Scientist: The target is an Ead/Ea22-like family protein: MSTTNFLDSLDYEQLKFCRDECEARIRAIKEEEKKVAWAVTDRGINFGWFRTEDYPKAVECLAAAAAERWADADKENPGTRYELNIAIEGERLPLSEYNALFADGQWG

The starting nanobody, numbered sequentially like the target, is: QLQLVESGGGLVQAGGSMRLSCAASGTRKLYTMGWHRQAPGKQRELVAKIIIKVTYYDDSVKGRFTISRDNTKNTVYLQMNSLKVEDTAVYYCAARDGSGFRFDYWGQGTQVTVSS

Here is the predicted structure of the unmutated complex.
């Protein structure tokens, strides 16, 4: 059952309950302690996530990504080498999402 | 459709070595690849991952296992040395699409059994 189909099945009072539950969950997320995860990216491509304390590894990955993308860029499409935008981007995540991103048995 | 195919599993005696391979079909470049394992009655756990050239290992396998990647063949390897009985598990290859938030692709798994 899709989210839309589920919502269409609810009456007015049930919808109000769902709204209030969503608002409570959003408020809890906003108040949750946050932690930074580092992403190494190139214009929307995410090469991987790194823990807060692994910033030096993210820097290492940035260098490796830059070298690899530079070497490969013009093979796929001439002139794309100069469109590269390799960056480290920090994302402040609620601690629960941060822990889920790095949990055993899941990689993100 | 991208598929991951593991190979190299089997039976090995404790102290022995084994090399797992995982080849990705298709032309899509994969930047994060790695290995998970699931022992009977346990949750699936990360063993090793490689992001471009940066490697990570679970503490239980550090110094014994080595992950490596061959970008020309879109293939990841796991060299397992000094194997212990507790390494017995089904080993899964996984990969993340650079556009995805989570691992998008999983292999079918290969059994590794370490006998004493």

Colleague: All structures and binding outcomes here are computed by a model, not measured.

Scientist: The first trial makes Met33→Ile, Ile51→Ser and Arg96→Leu in the nanobody. Ile51, in CDR2, rests against target Phe47, Gly48 and Phe50; the others make little contact. What happens?

Colleague: The variant underperforms in silico, so the start remains the current lead. No reliable pose emerges, though serine may be too small and polar for that aromatic patch.

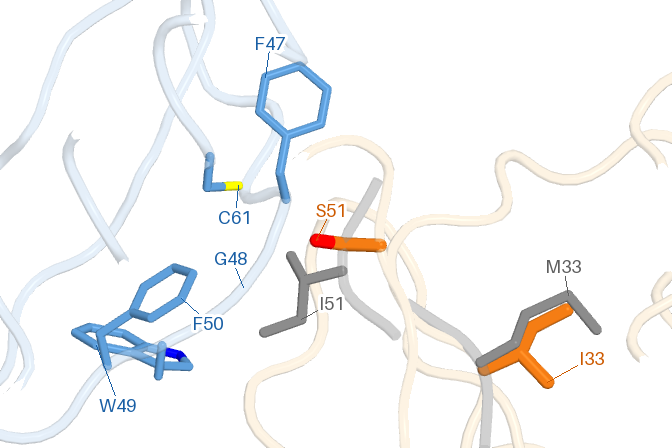
Ile51→Ser and Met33→Ile overlaid on the earlier pose near target Phe47 and Phe50, with old side chains gray, new ones orange and target residues blue. Throughout, dashed lines are the polar contacts of just the one model drawn; only those that persist from model to model count as bonds in the text.

Scientist: And Thr32→Ile, Ile50→Phe and Tyr56→Arg? Thr32 hydrogen-bonds to target Phe47's backbone, Ile50 lacks steady contacts, and Tyr56 meets target Phe50, Asp54 and Lys57.

Colleague: Predicted affinity falls sharply. The binder's placement is uncertain, and no single edit can be blamed.

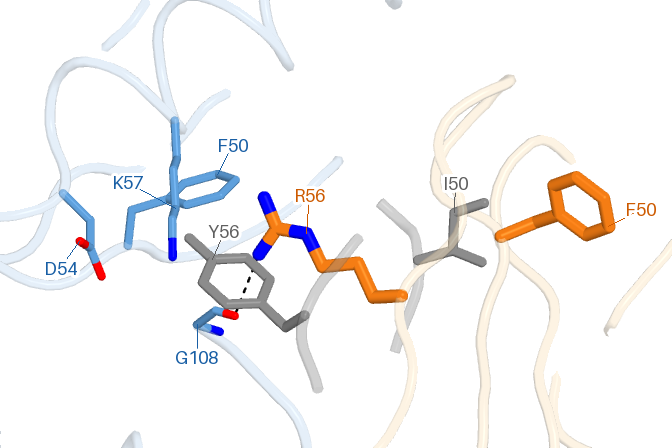
Tyr56→Arg and Ile50→Phe with target Phe50, Asp54 and Lys57.

Scientist: What about Tyr31→His alone? This CDR1 tyrosine lies against target Ile45 and Phe47 and hydrogen-bonds to target Arg69.

Colleague: It is predicted to be strongly deleterious. There is no dependable pose, but a smaller, more polar ring probably covers those hydrophobic residues poorly.

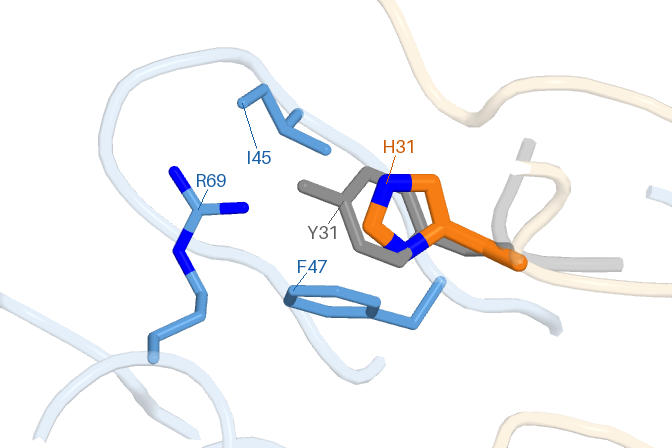
Tyr31→His with target Ile45, Phe47 and Arg69.

Scientist: And Tyr31→Leu, at that same patch?

Colleague: Predicted affinity falls, though less steeply. The geometry is unresolved, but the result suggests that hydrophobicity alone cannot replace tyrosine's broad ring.

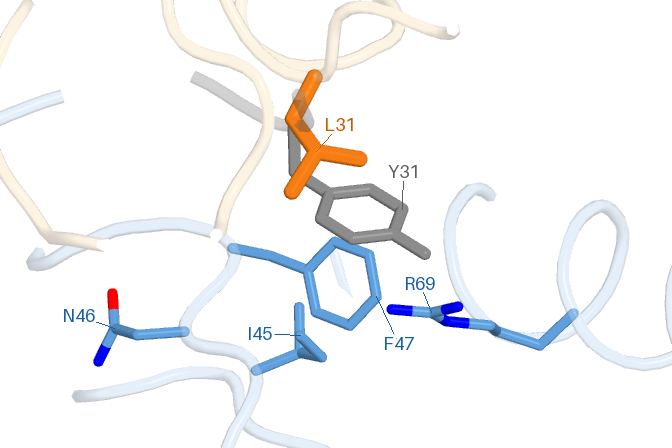
Tyr31→Leu with target Ile45, Phe47 and Arg69.

Scientist: In CDR3, Gly98 grazes target Gly44 and Asn46, while Phe103 leans on target Trp107. What do Gly98→Thr and Phe103→Val do?

Colleague: The pair far outperforms the start in silico and enters the current lead. Thr98 nestles against target Asn46 and hydrogen-bonds to its backbone. Val103 makes no steady contact, but binder Ala94 now meets Trp107. Threonine may anchor the loop, though neither edit is isolated.

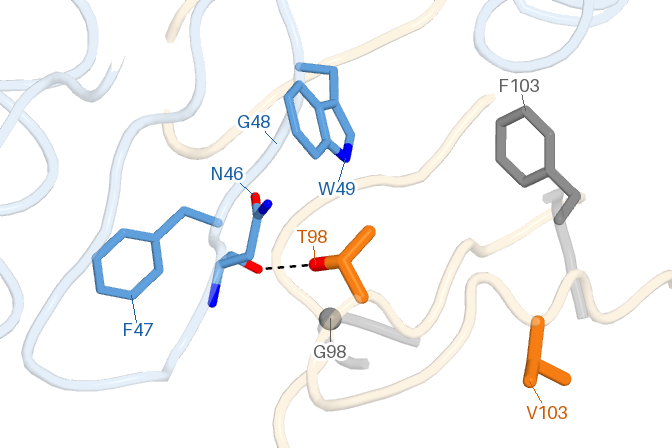
Gly98→Thr and Phe103→Val near target Asn46 and Trp49, with the old binder overlaid on the new pose.

Scientist: Next come Ile52→Glu, Tyr56→Phe and Arg96→Lys. Ile52 sits among target Phe47, Cys61, Ala64 and Ala65. Tyr56 now only brushes target Lys57, while Arg96 touches target Trp107 and bonds to target Leu101's backbone.

Colleague: Together they are predicted to be very harmful. No pose is trustworthy, but burying glutamate's charge in a nonpolar pocket is a plausible cost.

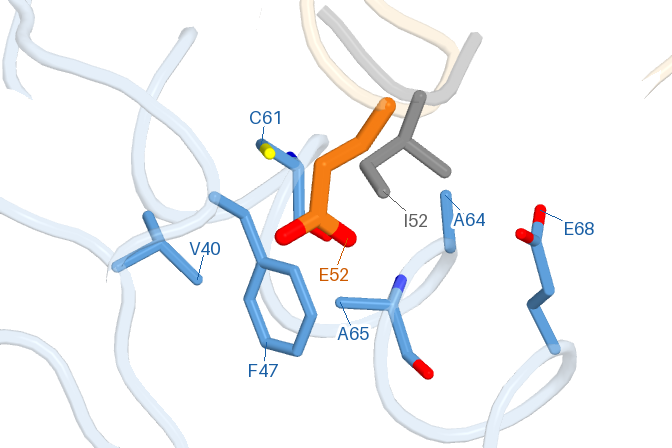
Ile52→Glu overlaid on the earlier pose near target Phe47, Cys61, Ala64 and Ala65.

Scientist: How about Thr32→Ile with Asp104→Leu? The old residues hydrogen-bond to the target's Phe47 backbone and Trp107, respectively.

Colleague: This underperforms the current lead in silico. Both replacements touch those partners without the hydrogen bonds, suggesting that nonpolar contact is an inadequate substitute here.

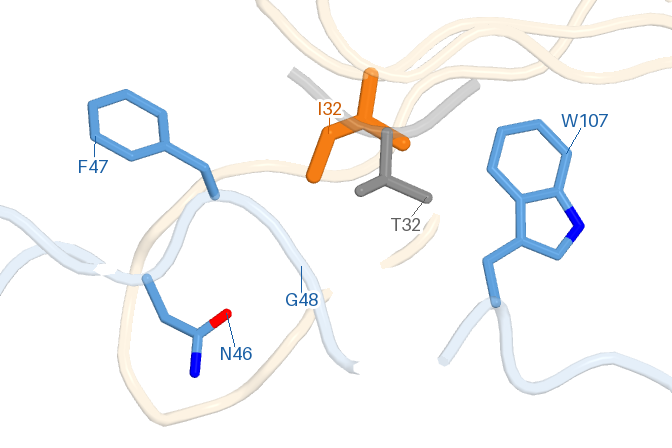
Thr32→Ile with target Phe47 and Trp107.

Scientist: And Ile51→Phe, Lys53→Met and Ser99→Asp? Ile51 contacts target Gly48 and Phe50, Lys53 meets target Ala64, and Ser99 skims target Gly44.

Colleague: Predicted affinity falls a long way. Phenylalanine might crowd the target's strand, but without a credible pose that is conjecture.

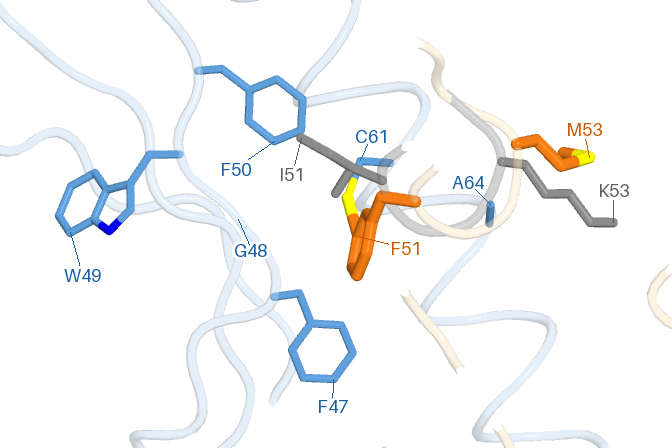
Ile51→Phe and Lys53→Met with target Gly48, Phe50 and Ala64.

Scientist: Ala94→Asp and Arg96→Phe change two residues touching target Trp107. How do they fare?

Colleague: They are predicted to be deleterious. Phe96 contacts target Asn46, Phe47 and Trp107 but lacks arginine's bond to target Leu101. Asp94 has no steady partner, and binder Asn71 and Thr98 lose hydrogen bonds. Those losses may outweigh the added packing.

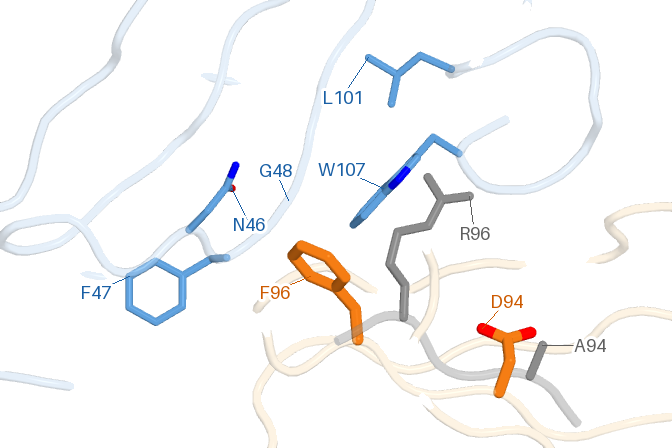
Arg96→Phe and Ala94→Asp with target Asn46, Phe47, Leu101 and Trp107.

Scientist: What of Thr32→Arg and Arg102→Ile? Thr32 engages target Phe47 and Trp107; Arg102 rests on target Leu101.

Colleague: Predicted affinity falls. Arg32 bonds to the target backbone at Gly108 instead of Phe47, and Ile102 loses contact. Arginine is perhaps too long for threonine's role.

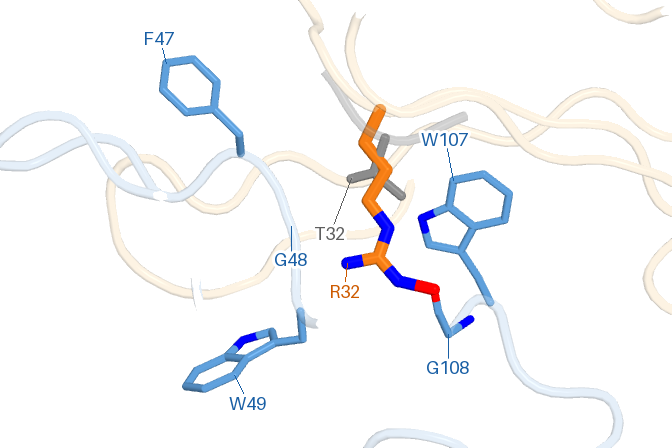
Thr32→Arg with target Phe47, Trp107 and Gly108.

Scientist: Then Tyr31→Phe, Thr55→Leu and Ala95→Ile? Tyr31 contacts target Phe47, Thr55's backbone bonds to target Lys57, and Ala95 grazes target Trp107.

Colleague: The trio underperforms badly in silico. Phe31 reaches target Ile45 and Phe47, and Ile95 remains peripheral. The Lys57 bond disappears, as does binder Asn71's bond to target Asp72, which may contribute.

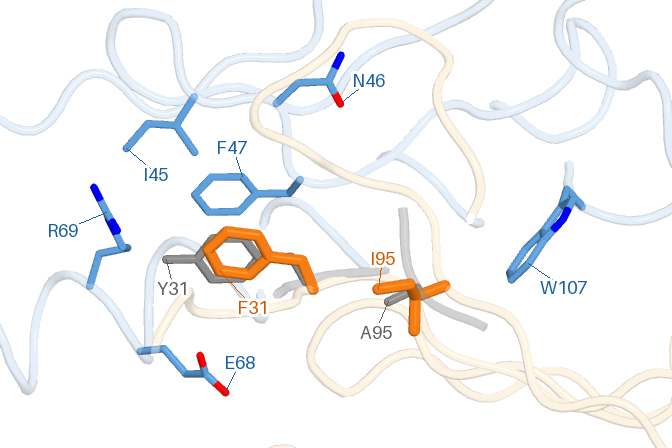
Tyr31→Phe and Ala95→Ile with target Ile45, Phe47 and Trp107.

Scientist: Suppose Tyr31→Phe comes with Thr98→Gly and Val103→Phe instead? Thr98 holds target Asn46, while Val103 has no regular partner.

Colleague: That is predicted to be highly harmful. Phe31 keeps its ring packing, Gly98 makes a backbone bond to Asn46, and Phe103 hardly reaches target Trp107. Undoing the earlier favorable pair probably matters, though losing tyrosine's hydroxyl may too.

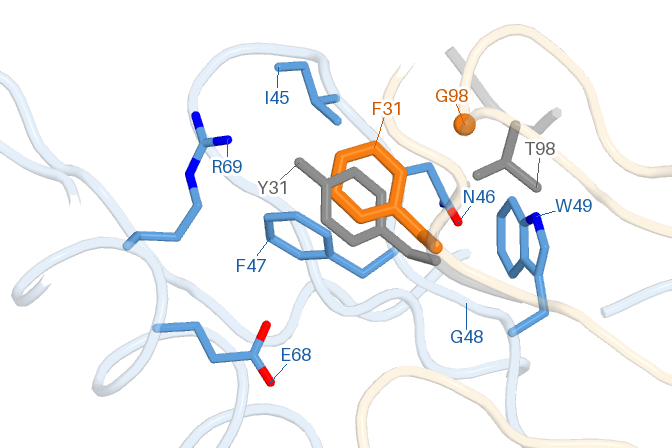
Tyr31→Phe and Thr98→Gly with target Ile45, Asn46 and Phe47.

Scientist: And Lys49→Val, Arg96→Ile and Arg102→Val? Lys49 and Arg96 bond to the target backbone at Trp107 and Leu101, respectively; Arg102 also touches Leu101.

Colleague: Predicted affinity falls steeply. The arrangement is uncertain, but short nonpolar side chains cannot donate those hydrogen bonds, a likely penalty.

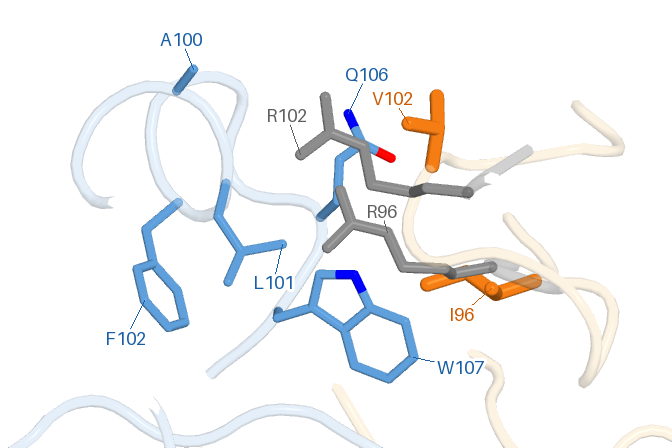
Arg96→Ile and Arg102→Val with target Leu101 and Trp107.

Scientist: What about Thr32→Asn, Ala95→Val and Arg96→Leu? All three old residues border target Trp107, and Thr32 and Arg96 bond to the target backbone.

Colleague: This set is predicted to be severely deleterious. No convincing pose is available to explain it, though disturbing both bonds could be costly.

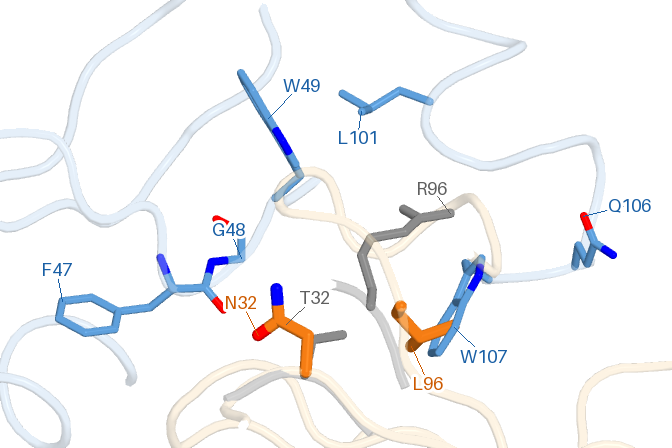
Arg96→Leu and Thr32→Asn overlaid on the earlier pose near target Phe47, Leu101 and Trp107.

Scientist: And Tyr31→Lys alone, replacing the ring against target Phe47?

Colleague: It greatly underperforms in silico. The model cannot place it reliably, but as with histidine and leucine, the likely problem is losing a large aromatic face.

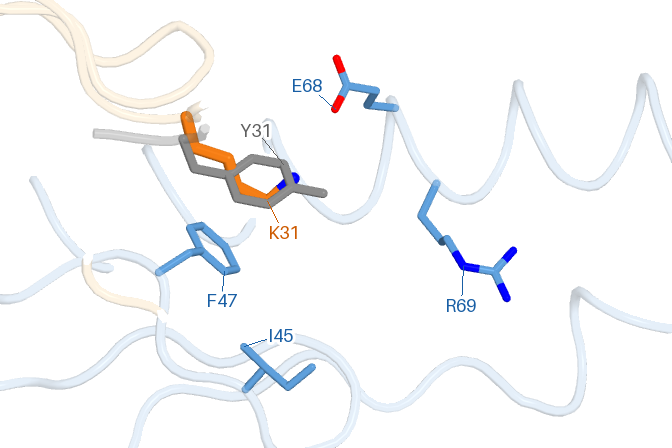
Tyr31→Lys with target Ile45, Phe47 and Arg69.

Scientist: Ser99 only brushes target Gly44. What does Ser99→Tyr do?

Colleague: It is predicted to be beneficial and joins the current lead. Tyr99 lightly touches target Gly44 and Ile45, binder Tyr31 gains contact with Ile45, and binder Ile51 reaches target Cys61. Other contacts are lost, so the reason is unclear.

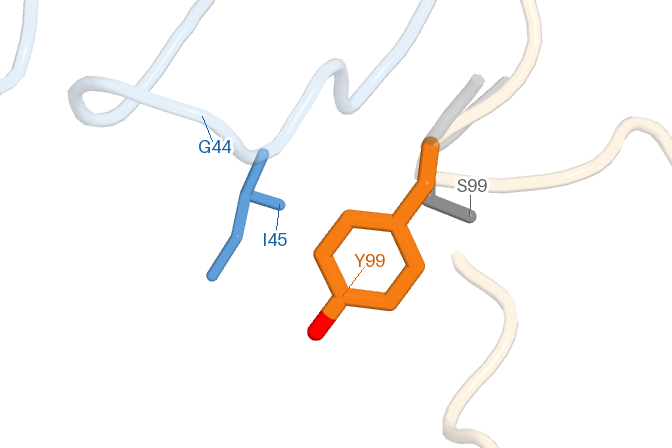
Ser99→Tyr with target Gly44 and Ile45.

Scientist: Next are Ile52→Val, Phe101→Arg and Arg102→Tyr. Ile52 occupies the pocket beside target Phe47, Phe101 currently lacks steady contact, and Arg102 touches target Leu101. The result?

Colleague: Predicted affinity rises, and all three carry forward. Val52 keeps the pocket contacts. Arg101 lies along target Trp49 and Leu101 and forms a salt bridge with target Glu91, while Tyr102 covers target Ala100 and Leu101. The added CDR3 contacts plausibly help, but the edits' effects cannot be separated.

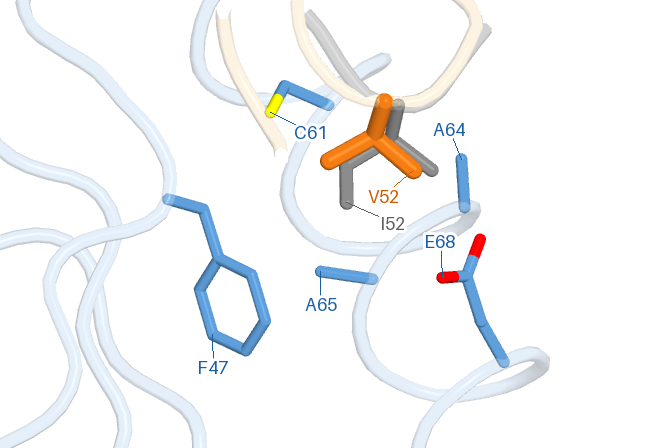
Ile52→Val with target Phe47, Cys61, Ala64 and Ala65.

Scientist: How about Ala94→Tyr and Tyr102→Trp? Ala94 meets target Trp107, and Tyr102 meets target Ala100 and Leu101.

Colleague: They are predicted to be very harmful. The binder shifts, and neither new ring makes steady contact, suggesting that the extra bulk does not fit.

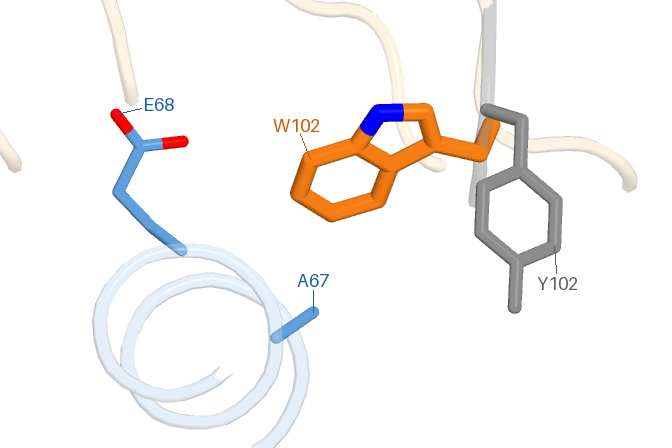
Tyr102→Trp near target Ala67 and Glu68, with the old binder overlaid on the new pose.

Scientist: And Val52→Ile, Tyr102→Arg and Asp104→Pro? Val52 sits by target Phe47, Tyr102 by target Leu101, and Asp104 hydrogen-bonds to target Trp107.

Colleague: The variant underperforms the current lead in silico. Ile52 keeps the pocket, but Arg102 loses contact. Pro104 touches Trp107 without a hydrogen bond, and binder Lys49 loses its bond there too. These losses seem the likelier cause.

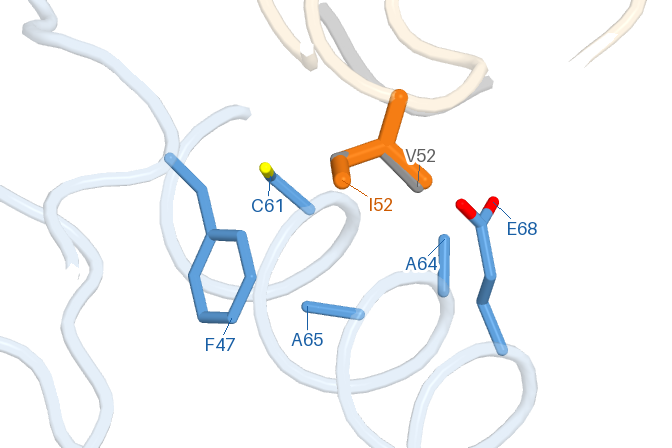
Val52→Ile with target Phe47, Cys61, Ala64 and Ala65.

Scientist: Which design ranks highest overall?

Colleague: The one carrying Ile52→Val, Gly98→Thr, Ser99→Tyr, Phe101→Arg, Arg102→Tyr and Phe103→Val. It far outperforms the start in silico, with a confidently modelled interface.

Its sequence is: QLQLVESGGGLVQAGGSMRLSCAASGTRKLYTMGWHRQAPGKQRELVAKIIVKVTYYDDSVKGRFTISRDNTKNTVYLQMNSLKVEDTAVYYCAARDTYGRYVDYWGQGTQVTVSS

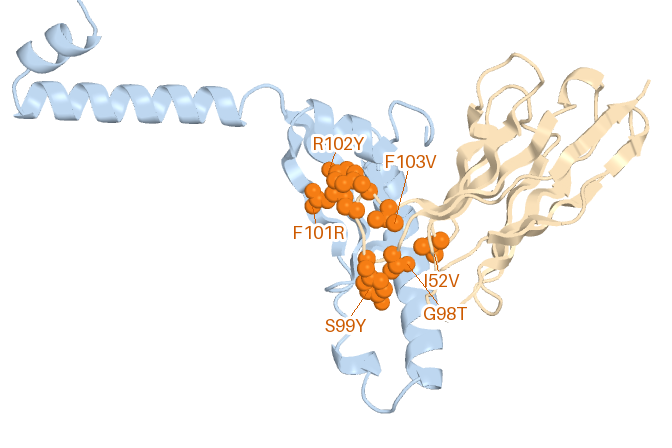
The final complex, with the target pale blue, the binder pale orange and side chains differing from the start as orange spheres.

Scientist: So what does this target want from a binder?

Colleague: The predictions favor hydrophobic cover over target Ile45, Phe47, Phe50 and the neighboring helix: tyrosine at binder position 31, isoleucine at 51, and valine or isoleucine at 52. Tyr31 has the clearest support, from single edits.

They also favor hydrogen bonds to the target backbone from binder Thr32, Lys49, Arg96 and Thr98, with a small Ala94 and a hydrogen-bonding Asp104 beside target Trp107. Binder Tyr99, Arg101 and Tyr102 extend the interface to target Ile45, Glu91 and Ala100, respectively.

They disfavor histidine, leucine or lysine at binder position 31. More tentatively, because those edits come in groups, they disfavor charge at 52, serine or phenylalanine at 51, bulk at 94, and trading hydrogen-bonding side chains for purely nonpolar ones.